# Editing a minibinder against a Klebsiella mobilization protein

A glycine, the residue with no side chain, sits among the hydrophobic groups of a largely helical site on a mobilization protein from Klebsiella pneumoniae. The binder facing it is a 76-residue minibinder.

Target sequence, possibly a single domain of the protein: KLKQLKARKQAIEAREKSKQKEQERKDDTRRKILLGSYLIKKMQSNEANKEKILAELNEYLTEDRDRELFNLKSN

Starting binder: GEVVFRIRPSRRARVRTEEELRRAREEAERELSLYMGFFRLALRLADEPLRVRGRMRERREGDTVIFYIDVWLEEP

The two are predicted to dock like this:
Amino acid sequence: KLKQLKARKQAIEAREKSKQKEQERKDDTRRKILLGSYLIKKMQSNEANKEKILAELNEYLTEDRDRELFNLKSN
Amino acid sequence: GEVVFRIRPSRRARVRTEEELRRAREEAERELSLYMGFFRLALRLADEPLRVRGRMRERREGDTVIFYIDVWLEEP
């Protein structure tokens, strides 16, 4: 009985920790999405901003699969 | 799959000529493309297996055109 109670407590704690990690991951994903949306609005508001942001992405993005998302040339 | 995030931006433009309409449509298409690109990049960097979907609809009201952009993330 005592051994089963300790196992249950450990399982509950592991589940709670896993849920917290999942929420942190979801929050991180949402922050990235919202930042992208913000940048898009900034790019649409001014042609100079758009050119600058794309130039910065061209320098920042190293992987071809990411560069393709923005029609940038492969490295 | 289940939709976990959605945004529906709209764009309005006054268009008096077909050339102005074509330019406005191109700008709306570029905005959709940017949403697709940035959201896909964000999901890849976050290692999330979500899919990014997008579509656009166009409606003309007099000399104003409205583009309804619809972008969402869904579970596979």
């Amino acid at each position: 009985k005592l051994k089963q109670l300790k196992a249950r407590k450990q399982a509950i704690e592991a589940r709670e920790k896993s849920k917290q990690k999942e929420q942190e991951r979801k929050d991180d994903t949402r922050r990235k999405i919202l930042l992208g949306s913000y940048l898009i609005k900034k790019m649409q508001s001014n042609e100079a901003n758009k050119e600058k942001i794309l130039a910065e992405l061209n320098e920042y993005l190293t992987e071809d699969r990411d560069r393709e998302l923005f029609n940038l040339k492969s490295n | 799959g289940e939709v976990v995030f959605r945004i529906r931006p709209s764009r309005r433009a006054r268009v008096r000529t077909e050339e102005e309409l074509r330019r406005a449509r191109e700008e709306a298409e570029r905005e959709l493309s940017l949403y697709m690109g940035f959201f896909r990049l964000a999901l890849r960097l976050a290692d999330e297996p979500l899919r990014v979907r997008g579509r656009m609809r166009e409606r003309r009201e007099g000399d104003t055109v409205i583009f309804y952009i619809d972008v969402w993330l869904e579970e596979p």

Every structure and outcome here is a computed view of the interface, and none is a laboratory measurement. Each design is made from the running best and compared with it.

## Design 1: F38W

Problem. F38, on the binder's first helix, packs against target G36, L39, I40, M43, L57 and F70. Could you tell me whether F38W weakens predicted binding?

Solution. Yes, greatly, and the starting design remains the running best. No reliable bound structure emerges. This hydrophobic hollow probably lacks room for tryptophan's larger ring system.

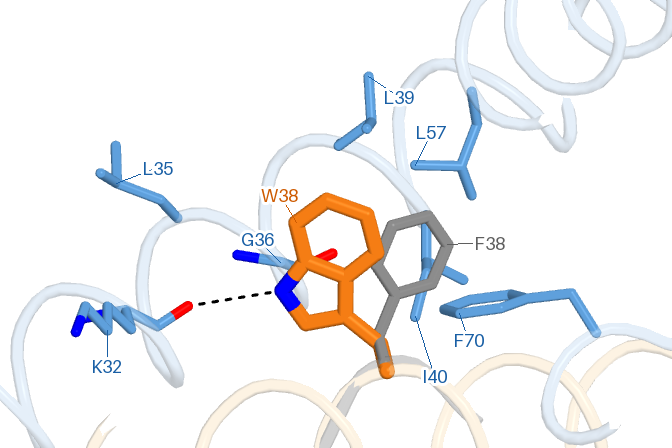
F38W near target G36, L39, I40 and F70, with the old side chain gray, the new one orange and target residues blue. These views use one predicted model apiece and draw its polar contacts as dashes; the description keeps to bonds found in a majority of the models.

## Design 2: P9L

Problem. P9, on the binder's first strand, only grazes target K41. Does P9L make a better predicted binder?

Solution. Yes, and it becomes the running best. L9 packs on target K41 and Q44, and the backbone of binder S10 gains a hydrogen bond to Q44. Binder R30 also loses its like-charge proximity to target K50. Leucine probably helps by covering the nonpolar parts of K41 and Q44 and by suiting a strand better than proline.

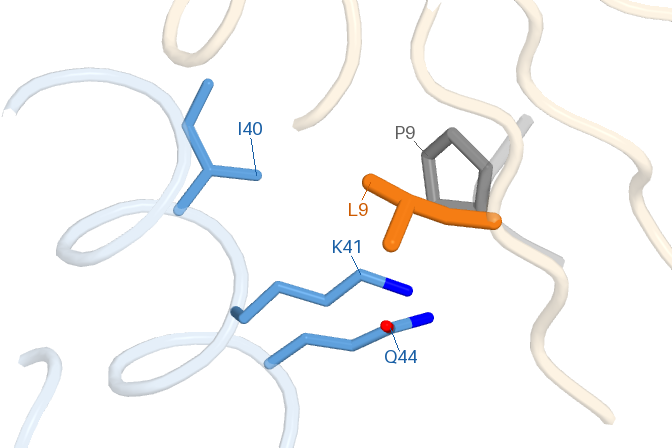
P9L near target I40, K41 and Q44, with the old binder laid onto the new pose.

## Design 3: F39Y

Problem. Binder F39, on the first helix, lies against target I33, S37 and I40. With F39Y, would you expect stronger or weaker binding?

Solution. Neither; the prediction is comparable, and the edit is not kept. Y39 retains that packing and hydrogen-bonds to target S37, but binder F5 loses contact with target L34 and S37. Gain and loss may cancel.

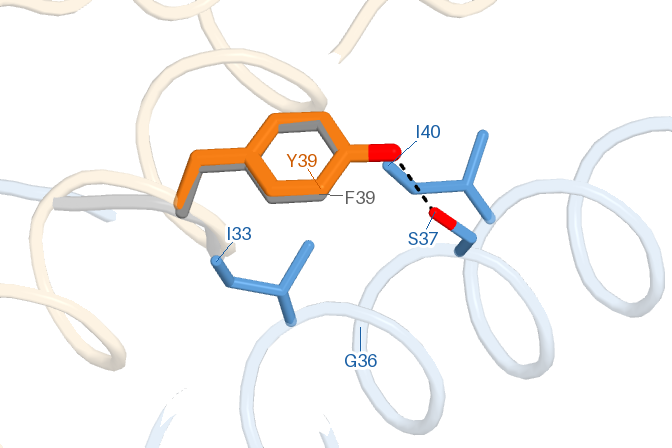
F39Y beside target I33, S37 and I40.

## Design 4: A46D

Problem. A46, late in the binder's first helix, rests on target T29. Might A46D weaken predicted binding?

Solution. Yes, so it is dropped. D46 hydrogen-bonds to target T29 and forms a salt bridge with K32. Elsewhere, binder L9 and S10 lose their hold on target Q44, and binder R30 again approaches target K50. The new polar contacts may come at the cost of shifting the whole binder.

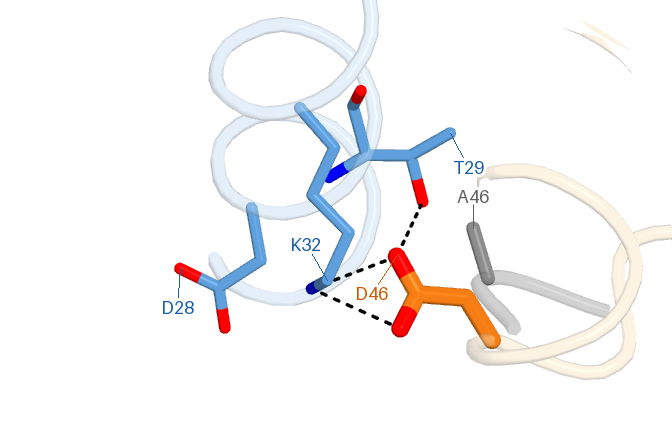
A46D near target D28, T29 and K32.

## Design 5: L9Q

Problem. Binder L9 packs on target K41 and Q44. Does L9Q improve the predicted binding?

Solution. No, it worsens it, and leucine stays. Q9 merely brushes target K41, and the backbone hydrogen bond from binder S10 to target Q44 disappears. A polar side chain seems less able to seat this strand.

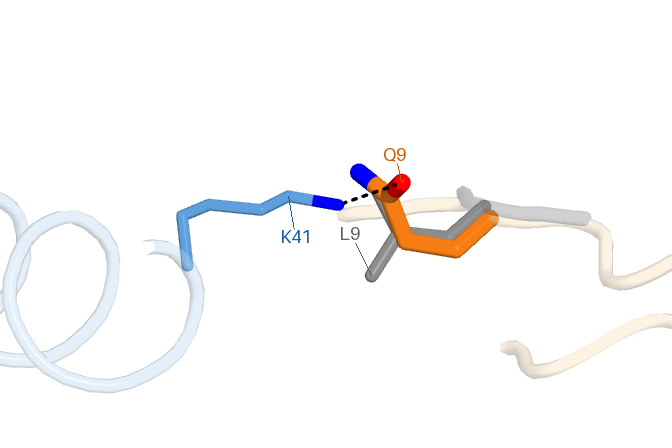
L9Q beside target K41, with the old binder laid onto the new pose.

## Design 6: R44P

Problem. Binder R44, on the first helix, forms salt bridges with target E63 and D66 while lying against the like-charged R65. Would you expect R44P to bind more strongly or more weakly?

Solution. Far more weakly in the prediction, so R44 stays. The complex cannot be modelled with confidence. Proline removes the charge and tends to break helices, and either could be responsible.

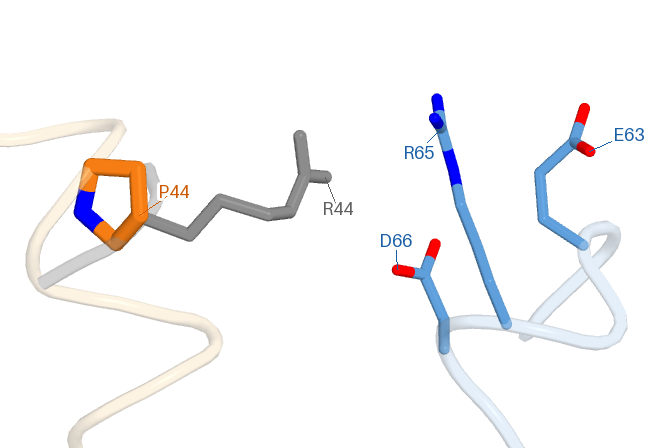
R44P near target E63, R65 and D66.

## Design 7: S33T and L34M

Problem. On the binder's first helix, S33 skims target L69 and N71, while L34 packs on target M43, L54 and F70. Can you tell me whether S33T with L34M weakens predicted binding?

Solution. It does, and neither edit is kept. T33 only skims target L69. M34 retains target M43 and L54 but trades F70 for K50. Losing the aromatic contact may matter, though the two edits cannot be judged separately.

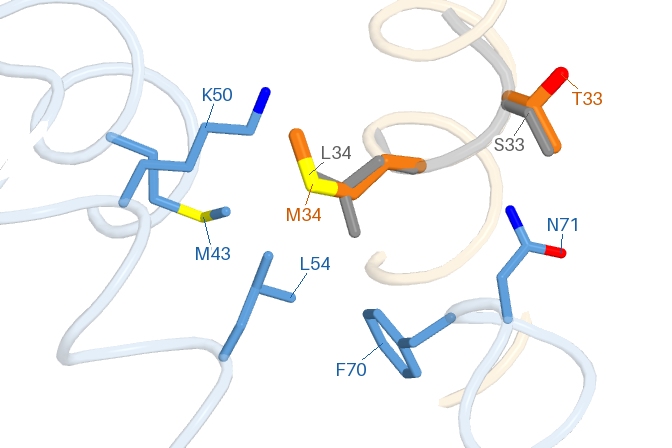
S33T and L34M near target M43, K50, L54, F70 and N71.

## Design 8: A42Y

Problem. A42, on the binder's first helix, sits against target K32. Does A42Y give a better predicted binder?

Solution. No, a far worse one, and it is discarded. No dependable pose is found. A broad, rigid ring probably cannot fit where the two helices come this close.

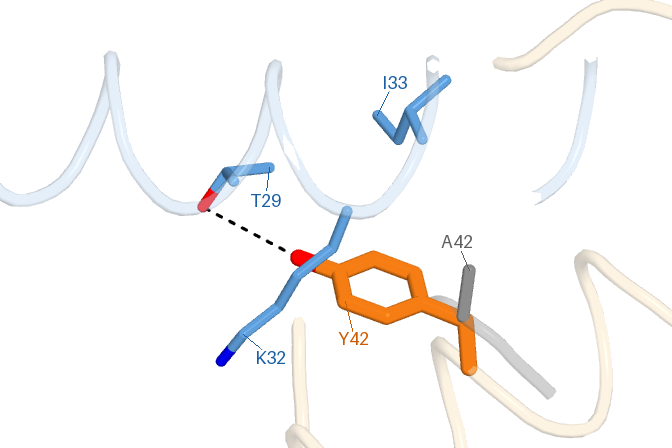
A42Y near target T29, K32 and I33.

## Design 9: E31D

Problem. Binder E31, on the first helix, forms a salt bridge with target K50. If E31D is made, is predicted binding stronger or weaker?

Solution. Stronger, and E31D joins P9L in the running best. D31 makes the same salt bridge, so the contacts do not explain the gain. The shorter side chain may hold its charge more steadily.

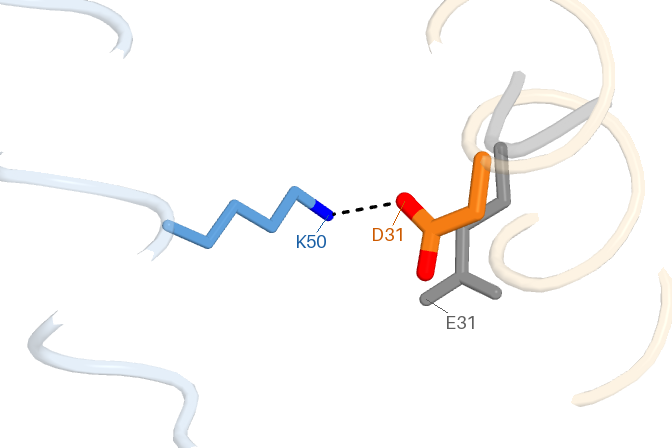
E31D beside target K50.

## Design 10: R11S

Problem. R11, on the binder's first strand, now makes only glancing contact with target Q44. I wonder, does R11S weaken predicted binding?

Solution. It leaves it about the same, so the running best is unchanged. S11 touches target Q44 just as lightly, suggesting that this side chain contributes little.

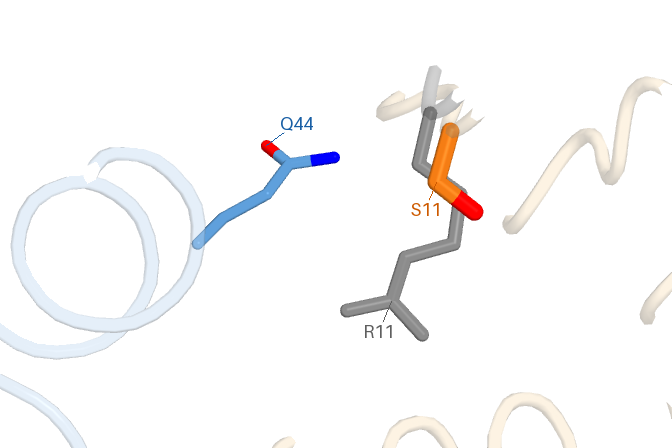
R11S beside target Q44.

## Design 11: Y35F and L73I

Problem. Binder Y35, on the first helix, packs on target I40, and binder L73, on the third strand, packs on target I33. Do Y35F and L73I together make a better predicted binder?

Solution. No, a worse one, and the pair is set aside. F35 touches target I40 and Q44, while I73 still meets I33. These contacts do not explain the decline, and this design alone cannot assign it to either edit.

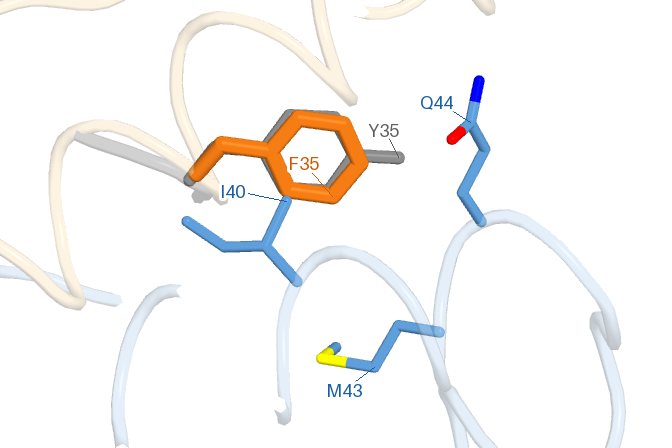
Y35F, from the design that also carries L73I, near target I40, M43 and Q44.

## Design 12: L9F and F39L

Problem. Binder L9 covers target K41 and Q44, and binder F39 covers target I33, S37 and I40. With L9F and F39L, would you expect stronger or weaker binding?

Solution. Much weaker by prediction, so both are dropped. There is no trustworthy bound structure. A ring may crowd position 9, or leucine may leave a gap at 39, but neither edit is isolated.

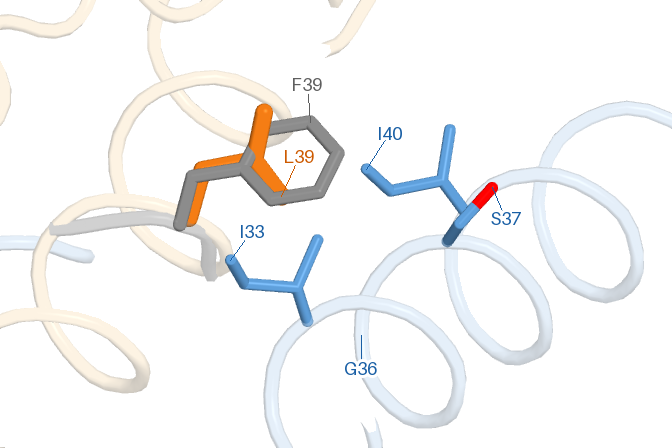
F39L, from the design that also carries L9F, near target I33, S37 and I40.

## Design 13: R44K

Problem. Binder R44 pairs with target E63 and D66 and packs along R65. Could you say whether R44K weakens predicted binding?

Solution. Yes, by a large margin, and arginine stays. K44 keeps the salt bridges but no longer packs on target R65, and binder L41 loses contact with target D66. Charge alone appears insufficient. Arginine's flat guanidinium group, absent from both lysine and proline, may be what fits this cluster.

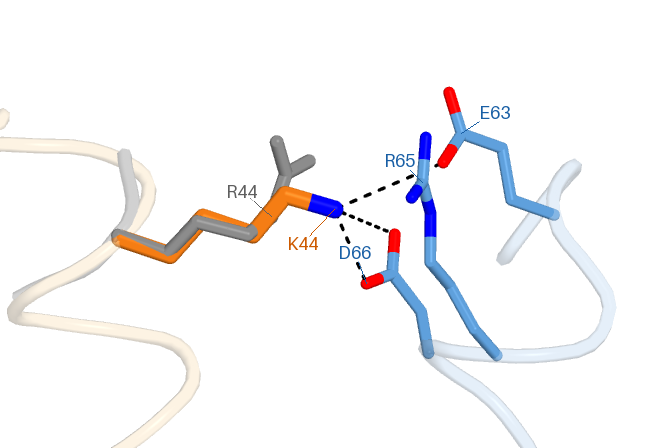
R44K near target E63, R65 and D66.

## Design 14: L9I

Problem. Binder L9 rests on target K41 and Q44. Does its isomer, introduced by L9I, make a better predicted binder?

Solution. No, a worse one, and leucine is retained. I9 packs on target I40 and Q44, while the backbone of binder R8 gains a hydrogen bond to target K41. Since isoleucine and glutamine both fall short, leucine's shape probably matters along with its hydrophobicity.

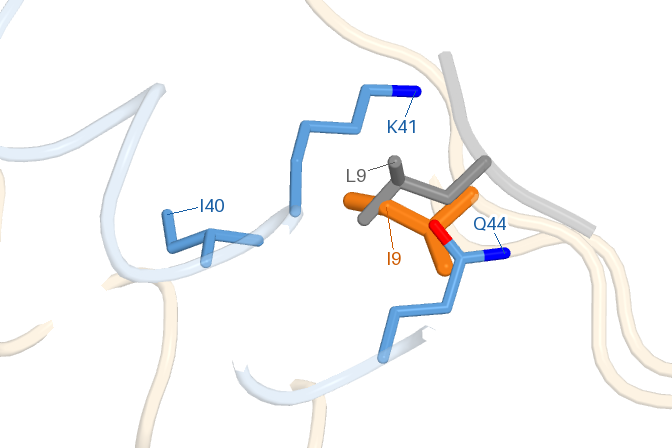
L9I near target I40, K41 and Q44.

## Design 15: L73I

Problem. Binder L73 packs on target I33 from the third strand. If L73I is made alone, would you expect stronger or weaker binding?

Solution. Stronger in the prediction, and it enters the running best. I73 still meets target I33, and binder L41 gains contact with target L69. Isoleucine favors strands and may steady this one. The result also points to Y35F as the liability in design 11, at least alongside I73.

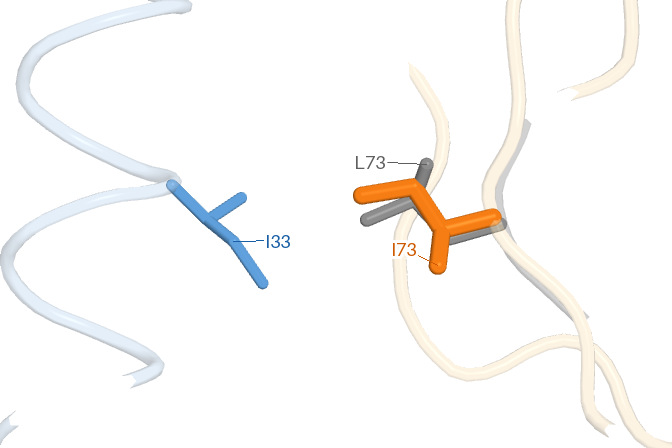
L73I beside target I33.

## Design 16: R11S and F38V

Problem. Binder R11 now has no lasting target contact, while binder F38 packs on target L39, I40, M43, L57 and F70. Might R11S with F38V weaken predicted binding?

Solution. It strengthens it, in fact, and both edits are carried forward. S11 grazes target Q44. V38 packs on target G36, L39, I40 and F70, giving up M43 and L57. Binder L34 gains target M43 and K50, and binder E27 forms a salt bridge with K50.

Because R11S alone made little difference earlier, F38V is the likelier cause. A smaller side chain may let the helix settle closer over the glycine, consistent with tryptophan's poor showing.

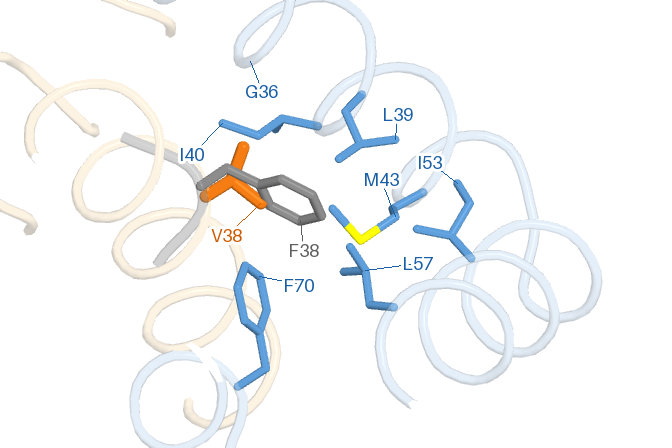
F38V, from the design that also carries R11S, near target G36, L39, I40 and F70.

## Design 17: S10E

Problem. Binder S10, on the first strand, hydrogen-bonds to target Q44 through its backbone. Does S10E improve predicted binding?

Solution. No, it is about the same, and serine stays. E10 makes the same bond, which probably depends little on the side chain.

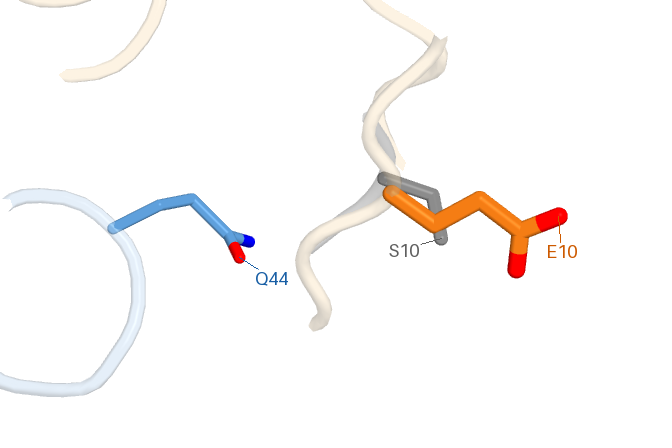
S10E beside target Q44.

## Design 18: A42Q

Problem. Binder A42 packs on target K32. With A42Q, would you call the predicted binding stronger or weaker?

Solution. Neither; it is comparable, and the edit is not kept. Q42 packs on target K32 and hydrogen-bonds to its backbone, without clear benefit. Flexible glutamine can presumably bend into a space that tyrosine cannot occupy.

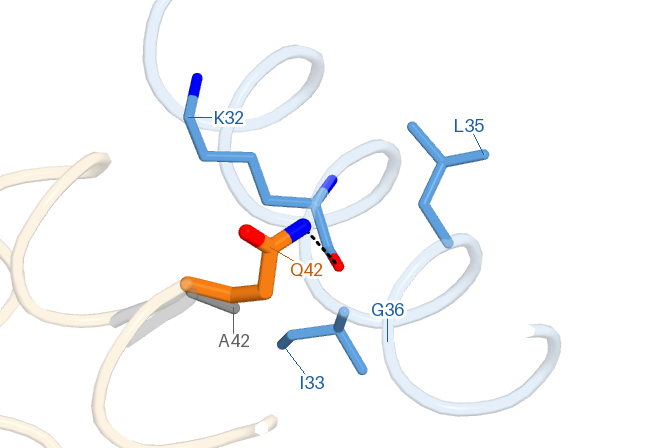
A42Q near target K32, I33, L35 and G36.

## The final design

Design 16 is the best overall, carrying P9L, R11S, E31D, F38V and L73I. It is predicted to bind far better than the starting design, with a confidently modelled interface.

Final binder: GEVVFRIRLSSRARVRTEEELRRAREEAERDLSLYMGVFRLALRLADEPLRVRGRMRERREGDTVIFYIDVWIEEP

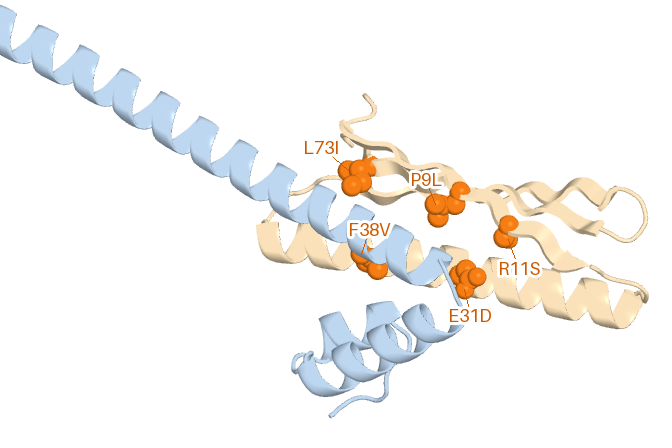
The whole final complex, with the target pale blue, the binder pale orange and side chains that differ from the start as orange spheres.

## What this target wants

The predictions favor a hydrophobic helix face laid across target G36, L39, I40, M43 and F70, supplied by binder L34, Y35, V38, F39 and L41. Position 38 appears best served by a compact side chain, and 35 by tyrosine. Position 39 accepts either phenylalanine or tyrosine. Near target T29 and K32, alanine suffices at binder positions 42 and 46, with glutamine tolerated at 42.

On the binder's strands, they favor leucine at 9 beside target Q44 and isoleucine at 73 against target I33. The side chains at 10 and 11 seem to matter little. Among the charged contacts, they favor aspartate at binder position 31 facing target K50, and especially arginine at 44 facing target E63 and D66.

The predictions disfavor tryptophan at binder position 38, tyrosine at 42, aspartate at 46, proline or lysine at 44, and proline, glutamine or isoleucine at 9. Throughout, they tend to favor a side chain that fits its space over one that simply adds a hydrogen bond or salt bridge.